Antibody variants against an HTH HARE-type domain

The target is an HTH HARE-type domain-containing protein from Bilateria, possibly a single domain of it. Its site spans loops, helices and a strand.

Target sequence: MKDKQKRKKERTWAEAARMVLENFSDAPMTPKQILHVIQTKGLKEMSGTAPLACLVTMLHSQVRGDRVKNSIFFKLPGRMSLFTLKVLHSEIGLPSAAGR

Starting antibody Fv: VH: EVQLVESGGGLVQPGGSLRLSCAASGFTFSDYDMNWVRQAPGKGLEWVGQIEYKAADYTTHYAESVKGRFTISRDDSKNSLYLQMNSLKTEDTAVYYCARDEGGGDGIRYWGQGTTVTVSS VL: DIVMTQTPLSLSVTPGQPASISCKSSQSFLSGSLESLVNWVLQKPGQSPQRLIYEVSKRDSGVPDRFSGSGSGTDFTLKISRVEAEDVGVYYCMQEIRTATFGQGTKLEIK

Backbone model:
């Protein structure tokens, strides 16, 4: 009953997260916030178990080790895992106590 | 049902050490960031620190008031969170709560019933 | 660190009347996605704290609809449309971005 073979390349978690951070938010986001937009905008098929865990693992892998130099992602310091794109962070930092 | 049960509180002299434990049940412990929050007698809530889960490399964060003296650890195989407190001061006297973050950034939601630490000579 | 400042620190309310608690942060949270990390917590007498409101305005499970949260920028508000005797306790706002910090607490009493 499978009439059609699927041959198109699926969007990666990294591509989907980039689209969210670039096009659907102007601020750093948690993995849950990113996943919510991926799901509501249909940016990646949810064909596996534990999509949040997959996204979290990908994001953390992009911001440490040898991948840091070439990654487009940036993780803000702090207890909450907040992610943005390097190009967006290098232009704007978090405001100081003085309200910058 | 999410349950968090703290233990290990007691009376200790200034400069002493104490180790608190928190036993977790009713959820997959290894999937969640965990926190310690304290409340001095008659005072408000003060966040002590956090340990992130495995996918975030168990990264720890501490309030400035305890940094260098307190160490948070976890053992996912035992569903347990720990707080090692060294160089204790009288201002560390408080009820210490174990608290679980919600996944993906919703913050602290579930709290234990607390264990009391008294630092007094 | 971000300081959360609550006003008032104490509230005495006649049952059935509204109550409002203000929470101001020492820094702007940049955007709505960061603002969604502001929560409200209630500690009833003799009990552990419990979450009331998360993501600025979302009520936790089992929280009555007389509780509402709002805010943006540096200003956040918790409102109780009609205070009941069971609402007695200390209310804390909190933020969780770089560290977690709580406001000083607002003690709600029935007069």
């Amino acid at each position: 009953m499978k009439d059609k073979q699927k041959r198109k390349k699926e969007r990666t978690w990294a591509e989907a997260a980039r689209m969210v951070l670039e096009n659907f938010s102007d601020a750093p986001m948690t993995p849950k916030q990113i996943l919510h937009v991926i799901q509501t905008k249909g940016l990646k098929e949810m064909s596996g178990t534990a999509p949040l865990a997959c996204l979290v693992t990908m994001l953390h892998s992009q911001v440490r080790g040898d991948r840091v130099k070439n990654s487009i992602f940036f993780k803000l310091p702090g207890r909450m895992s907040l992610f943005t794109l390097k190009v967006l962070h290098s232009e704007i930092g978090l405001p100081s106590a003085a309200g910058r | 049902e999410v349950q968090l049960v703290e233990s290990g509180g007691g009376l200790v002299q200034p400069g002493g050490s104490l180790r608190l434990s928190c036993a977790a049940s009713g959820f997959t412990f290894s999937d969640y960031d965990m926190n310690w929050v304290r409340q001095a007698p008659g005072k408000g809530l003060e966040w002590v620190g956090q340990i992130e889960y495995k996918a975030a490399d168990y990264t720890t964060h501490y309030a400035e008031s305890v940094k260098g003296r307190f160490t948070i650890s976890r053992d996912d195989s035992k569903n347990s969170l720990y707080l090692q407190m060294n160089s204790l001061k009288t201002e560390d006297t408080a009820v210490y709560y174990c608290a679980r973050d919600e996944g993906g950034g919703d913050g602290i939601r579930y709290w234990g019933q607390g264990t009391t630490v008294t630092v007094s000579s | 660190d971000i300081v959360m400042t609550q006003t008032p620190l104490s509230l005495s309310v006649t049952p059935g009347q509204p109550a409002s608690i203000s929470c101001k942060s020492s820094q702007s949270f940049l955007s709505g996605s960061l603002e969604s990390l502001v929560n409200w917590v209630l500690q009833k007498p003799g009990q552990s704290p419990q979450r009331l409101i998360y993501e600025v305005s979302k009520r936790d499970s089992g929280v009555p609809d007389r509780f509402s949260g709002s805010g943006s920028g540096t200003d956040f508000t918790l409102k109780i449309s009609r205070v009941e005797a069971e609402d007695v306790g200390v209310y804390y706002c909190m933020q969780e971005i770089r560290t977690a910090t709580f406001g000083q607490g607002t003690k709600l009493e029935i007069k």

The prefixes H: and L: mark the binder's heavy and light chains, each numbered sequentially; unprefixed residues belong to the target. All structures and binding changes are computed, not measured. Each design modifies the incumbent, the best so far, and its replacements carry forward only if it takes over.

1. H:Gly104 grazes Thr30 and Lys32. Is leucine in its place a downgrade from the starting design? Prediction: Yes, a downgrade. No reliable binding pose emerges. This turn of CDR-H3 may need glycine's small size or flexibility.

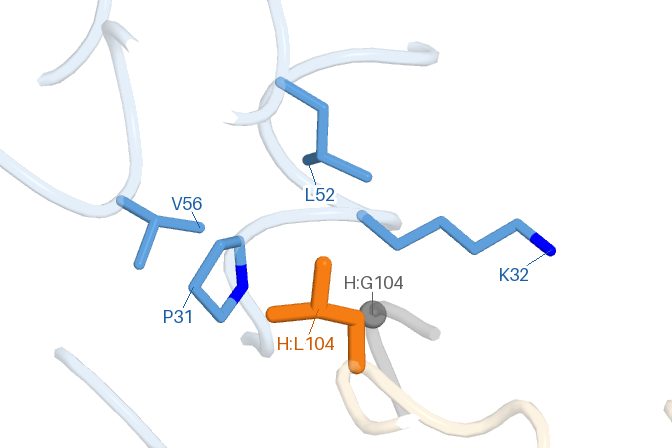
Leucine (orange) in place of H:Gly104 (gray), with the target's Pro31, Lys32, Leu52 and Val56 in blue. In every panel, a dashed line is a polar contact in that particular model; the text follows the consensus of the predictions, so the two can differ.

2. Say we put glutamate in place of L:Ala100, which rests against Arg79. Gain, loss, or no real change in binding? Prediction: Loss. The complex becomes uncertain. Although its charge complements arginine, glutamate may be too large here.

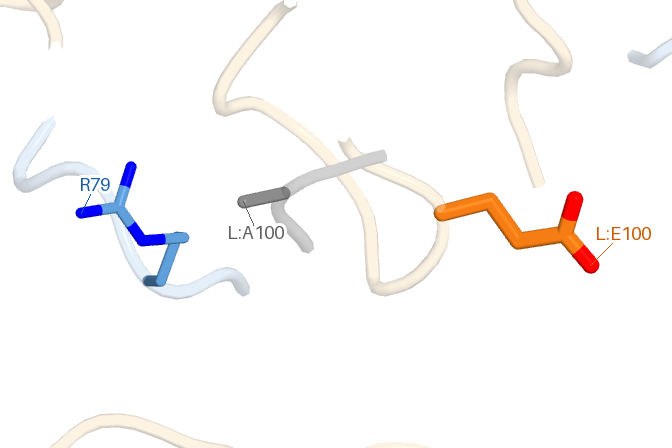
Glutamate in place of L:Ala100, overlaid on the incumbent's pose, with Arg79.

3. L:Ser33 hydrogen-bonds through its backbone to Gln33, and L:Leu37 lies against Met80. Do methionine in place of L:Ser33 and valine in place of L:Leu37 disrupt association? Prediction: Yes, association is disrupted. The binder cannot be placed reliably. Valine may fall short of Met80, but either replacement could be responsible.

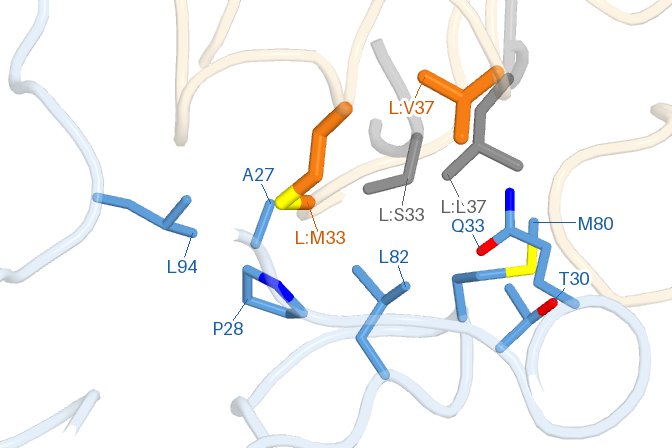
Methionine in place of L:Ser33 and valine in place of L:Leu37, overlaid on the incumbent's pose, with Gln33, Met80 and Leu82.

4. L:Ser28 has no consistent target contact. Should valine in its place count as a downgrade? Prediction: Yes, a downgrade. The pose is uncertain, and direct contacts do not explain why.

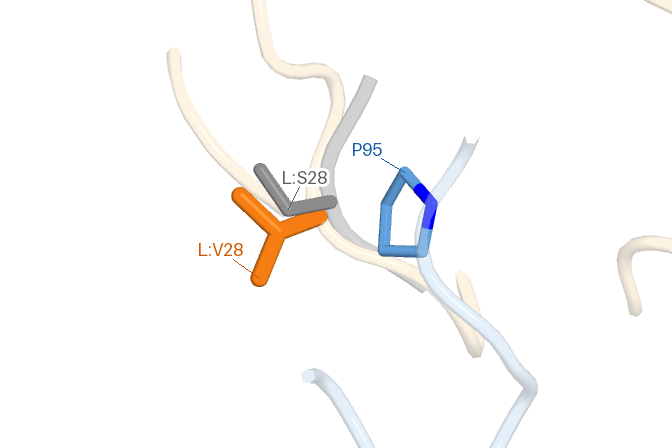
Valine in place of L:Ser28, overlaid on the incumbent's pose, with Pro95.

5. Suppose serine goes in place of L:Arg98, whose backbone hydrogen-bonds to that of Arg79. Gain, loss, or no real change? Prediction: Loss. No dependable complex results. Serine could make the same bond, so the arginine side chain may help shape CDR-L3.

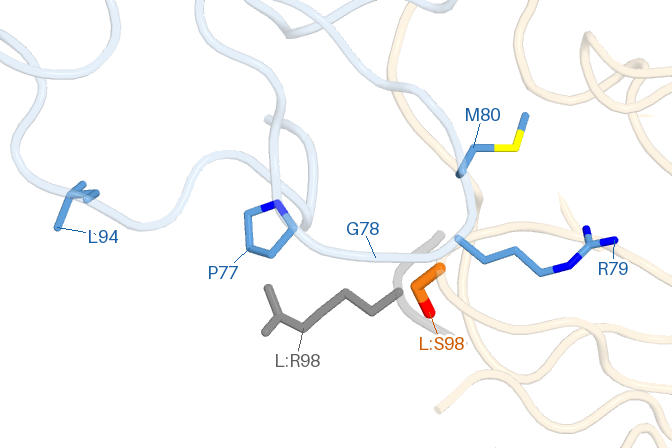
Serine in place of L:Arg98, with Gly78, Arg79 and Met80.

6. H:Glu52 hydrogen-bonds to Ser81. Does aspartate in its place disrupt association? Prediction: Yes, it does. The binder's placement becomes doubtful. Aspartate keeps the charge but is one carbon shorter, suggesting that reach matters.

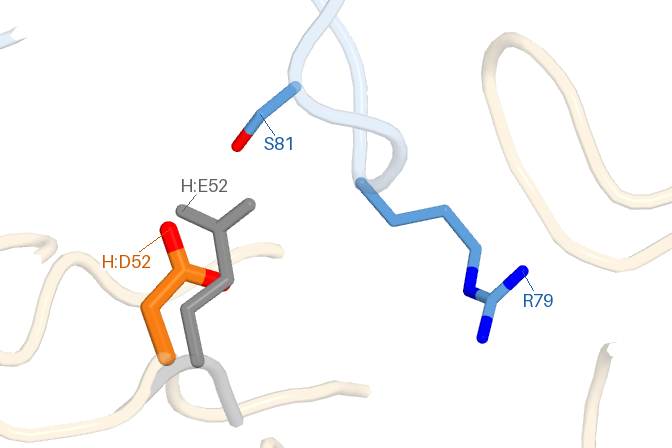
Aspartate in place of H:Glu52, with Arg79 and Ser81.

7. L:Ile97 brushes Arg79, Met80 and Leu82. Is tyrosine in its place a step down from the incumbent? Prediction: Yes, a step down. No clear pose emerges, perhaps because the aromatic ring crowds this target loop.

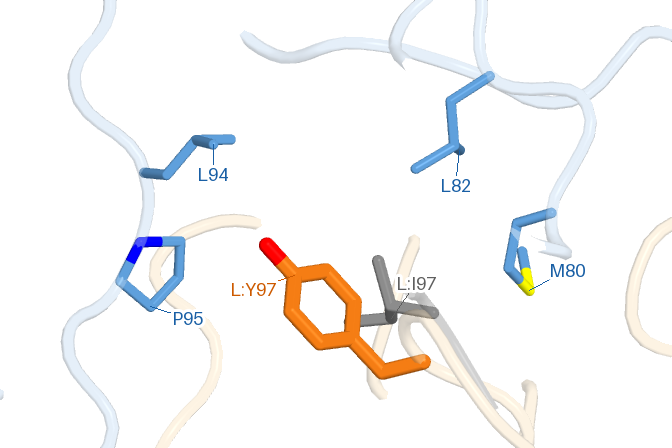
Tyrosine in place of L:Ile97, with Met80, Leu82 and Leu94.

8. Say we combine serine in place of H:Asp101, which salt-bridges Arg79, with leucine in place of H:Gly104, which skims Thr30 and Lys32. Gain, loss, or no real change? Prediction: Loss. The complex is poorly defined. Removing the charge could hurt, but the leucine already loses alone, leaving serine's share unknown.

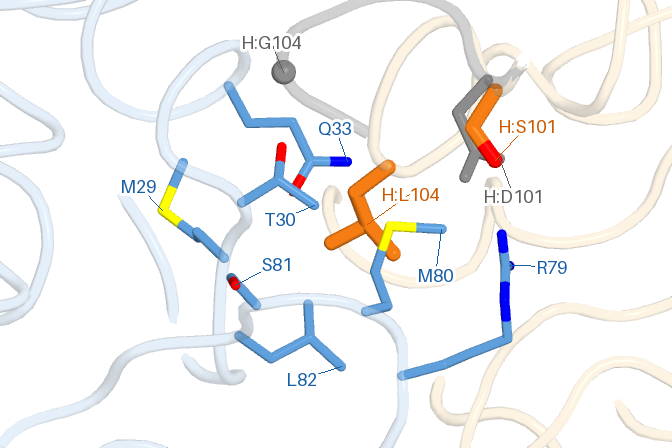
Serine in place of H:Asp101 and leucine in place of H:Gly104, overlaid on the incumbent's pose, with Thr30 and Arg79.

9. H:Glu52 hydrogen-bonds to Ser81, and L:Leu34 leans on Leu82. Do asparagine in place of H:Glu52 and isoleucine in place of L:Leu34 disrupt association? Prediction: Yes, association suffers. The pose is unreliable. Lost charge and reach, altered branching, or both could be responsible.

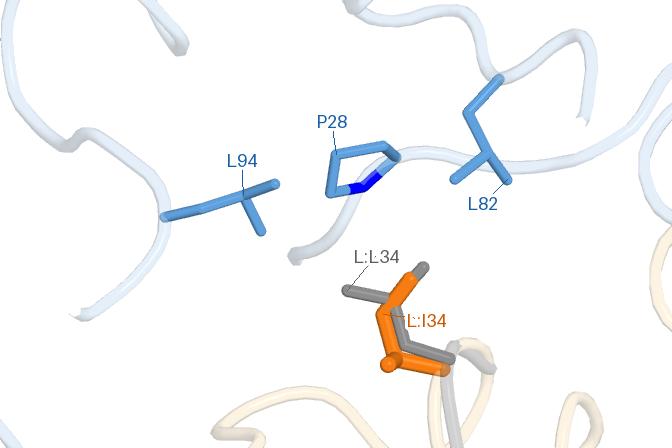
Isoleucine in place of L:Leu34, overlaid on the incumbent's pose, with Pro28, Leu82 and Leu94.

10. Is alanine in place of H:Glu52, the partner of Ser81, a downgrade? Prediction: Yes, a downgrade. No convincing complex appears. A methyl group cannot hydrogen-bond, and the replacements here together suggest a preference for a long acidic side chain.

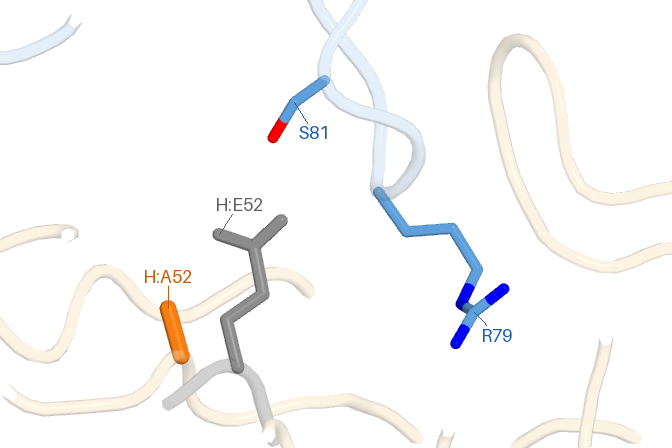
Alanine in place of H:Glu52, with Arg79 and Ser81.

11. Say we put glutamate in place of H:Asp101, which salt-bridges Arg79. Gain, loss, or no real change? Prediction: Gain, making this the incumbent. The bridge persists, H:Glu52 gains another with Lys75, and the H:Ala55 backbone hydrogen-bonds to Arg64. The longer acid may hold Arg79 while letting CDR-H2 settle against the target.

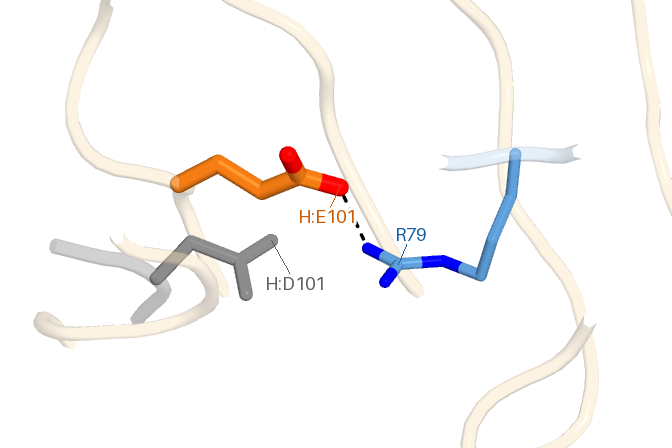
Glutamate in place of H:Asp101, with Arg79.

12. Does tyrosine in place of H:Glu101, now paired with Arg79, disrupt association? Prediction: Yes, severely. No trustworthy pose remains. A bulky neutral ring cannot form the salt bridge and probably crowds the arginine.

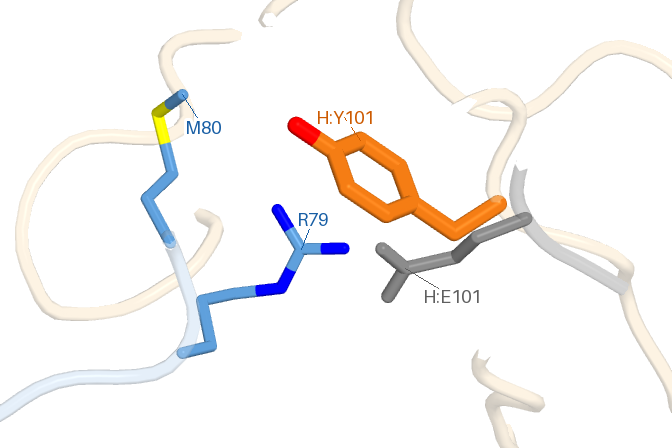
Tyrosine in place of H:Glu101, with Arg79 and Met80.

13. L:Leu37 sits against Met80. Is isoleucine in its place a downgrade? Prediction: Yes, a downgrade. The placement is uncertain. Like valine in design 3, isoleucine branches next to the backbone, a shape that may fit poorly here despite being hydrophobic.

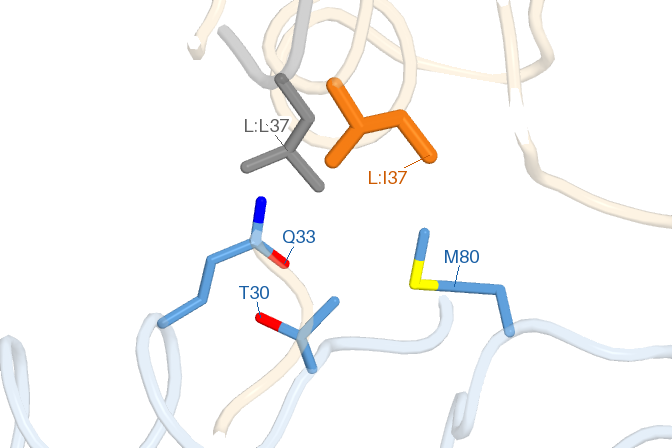
Isoleucine in place of L:Leu37, with Thr30, Gln33 and Met80.

14. Suppose methionine goes in place of H:Tyr53, which presses against Val56. Gain, loss, or no real change? Prediction: A large gain, and a new incumbent. Methionine also meets Val56, so the contacts do not explain the jump. A flexible nonpolar chain may suit this helix better than a rigid ring.

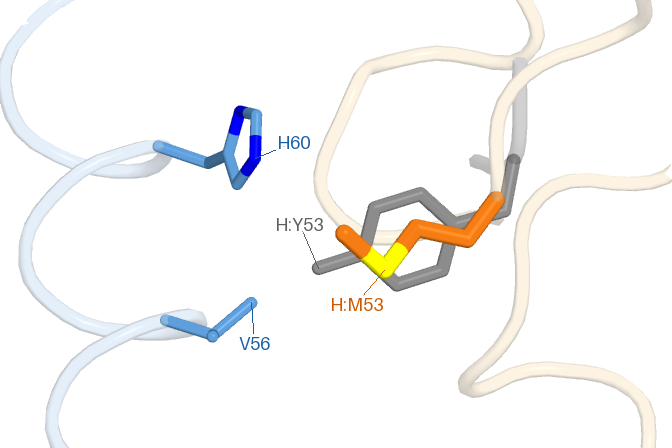
Methionine in place of H:Tyr53, with Val56 and His60.

15. In the incumbent, H:Gln50 lies along Arg79 and hydrogen-bonds to its backbone. Does isoleucine in place of H:Gln50 disrupt association? Prediction: Yes, greatly. Isoleucine still touches Arg79 but loses the hydrogen bond, and the backbone bond between L:Ile97 and Met80 disappears. New contacts from H:His61 to Gly78 and L:Glu96 to Arg79 do not compensate. Glutamine's amide likely helps align the target loop.

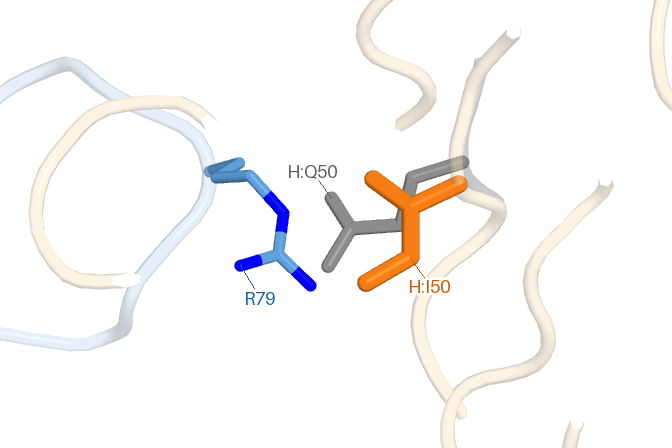
Isoleucine in place of H:Gln50, with Arg79.

16. The H:Gly104 backbone now hydrogen-bonds to Thr30 and the Lys32 backbone. Is alanine in place of H:Gly104 a downgrade? Prediction: Yes, a large one. Alanine keeps the Lys32 bond and meets Pro31 but loses the Thr30 bond, while H:Lys54 and H:Asp57 lose their hold on Arg64. Even a methyl group seems enough to shift the binder.

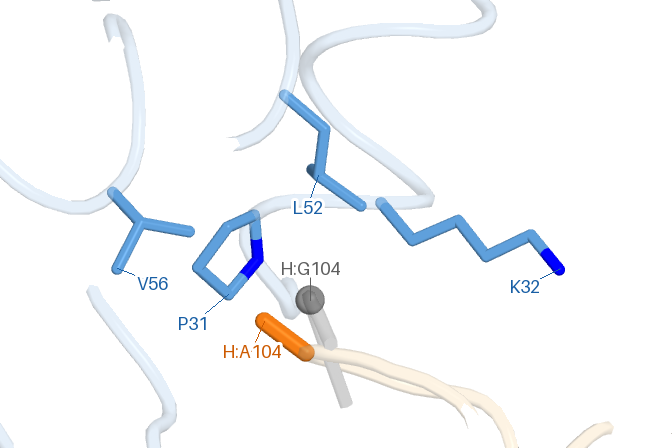
Alanine in place of H:Gly104, with Pro31, Lys32, Leu52 and Val56.

17. H:Asp57 rests on and salt-bridges Arg64, while H:Gly103 just reaches Leu52. Say we put glycine in place of H:Asp57 and phenylalanine in place of H:Gly103. Gain, loss, or no real change? Prediction: Gain, and both replacements carry forward. Phenylalanine covers Leu52, Ala53 and Val56, and H:His61 hydrogen-bonds to the Gly78 backbone. Glycine only grazes Arg64. Also lost are the H:Met53 packing against Val56 and the hydrogen bonds from H:Glu52 to Ser81 and H:Lys54 to Arg64. Burying the hydrophobic patch plausibly outweighs these losses, though neither replacement is tested alone.

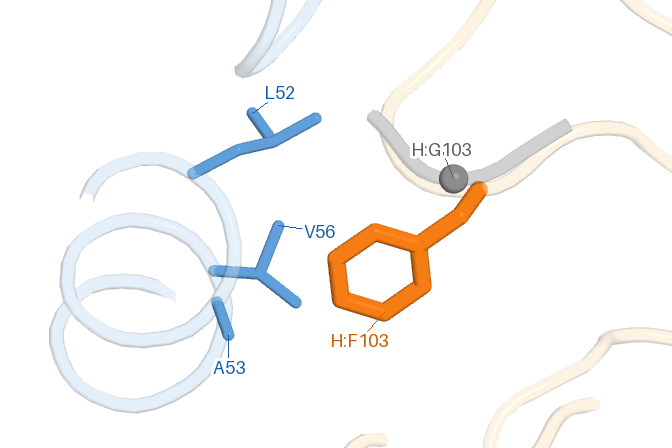
Phenylalanine in place of H:Gly103, with Leu52, Ala53 and Val56.

18. H:Lys54 lightly contacts Arg64, and H:Ala56 nestles against His60. Do serine in place of H:Lys54 and arginine in place of H:Ala56 disrupt association? Prediction: Yes, association is disrupted. Serine still brushes Arg64. Arginine keeps the His60 contact and hydrogen-bonds to Ser81 and the Arg79 backbone, but approaches the positive Lys75. The H:Glu52 bridge to Lys75 and the H:His61 bond to Gly78 vanish. Repulsion is a likely cause, although serine may contribute.

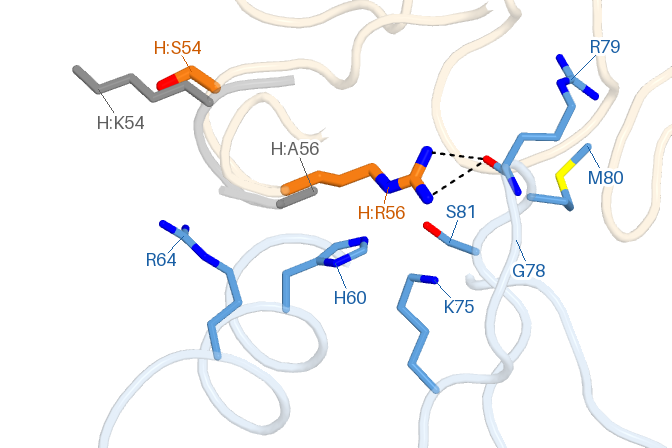
Serine in place of H:Lys54 and arginine in place of H:Ala56, with His60, Arg64, Lys75, Arg79 and Ser81.

Design 17 is the best overall, with a confidently modelled interface and predicted binding far better than the start's. Its replacements are H:Met53, H:Gly57, H:Glu101 and H:Phe103.

Final sequence: VH: EVQLVESGGGLVQPGGSLRLSCAASGFTFSDYDMNWVRQAPGKGLEWVGQIEMKAAGYTTHYAESVKGRFTISRDDSKNSLYLQMNSLKTEDTAVYYCAREEFGGDGIRYWGQGTTVTVSS VL: DIVMTQTPLSLSVTPGQPASISCKSSQSFLSGSLESLVNWVLQKPGQSPQRLIYEVSKRDSGVPDRFSGSGSGTDFTLKISRVEAEDVGVYYCMQEIRTATFGQGTKLEIK

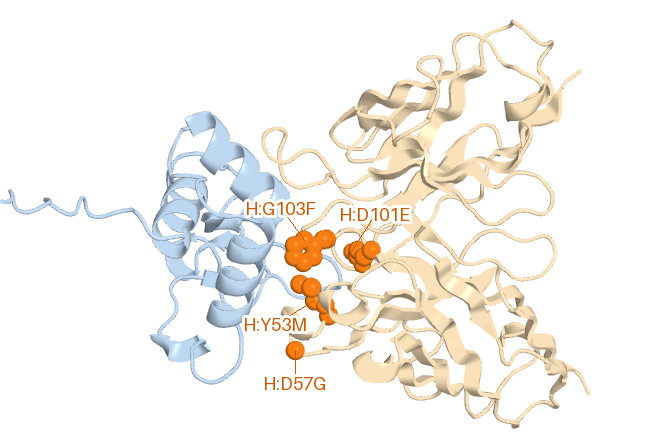
The final complex, with the target pale blue, the binder pale orange and side chains that differ from the start as orange spheres.

The predictions favor a binder built around Arg79. The acids H:Glu101 and L:Glu96 pair with its charge, the amides H:Asn35 and H:Gln50 hydrogen-bond to it, and H:Trp47, H:His61 and the small L:Ala100 enclose it. The backbones of L:Ile97 and L:Arg98 hold the same loop, with L:Leu37 against Met80 and Leu82.

Around that core, they favor acids facing lysines (H:Glu52 with Lys75, H:Asp106 with Lys32), glycine at H:104 and methionine over tyrosine at H:53. They also favor H:Phe103 on the hydrophobic helix face, at least alongside H:Gly57. They argue against shortening H:Glu52, removing the H:Gln50 amide or H:Glu101 charge, enlarging H:Gly104, L:Ile97 or L:Ala100, branching near the backbone at L:37 and, more tentatively, placing positive charge beside Lys75.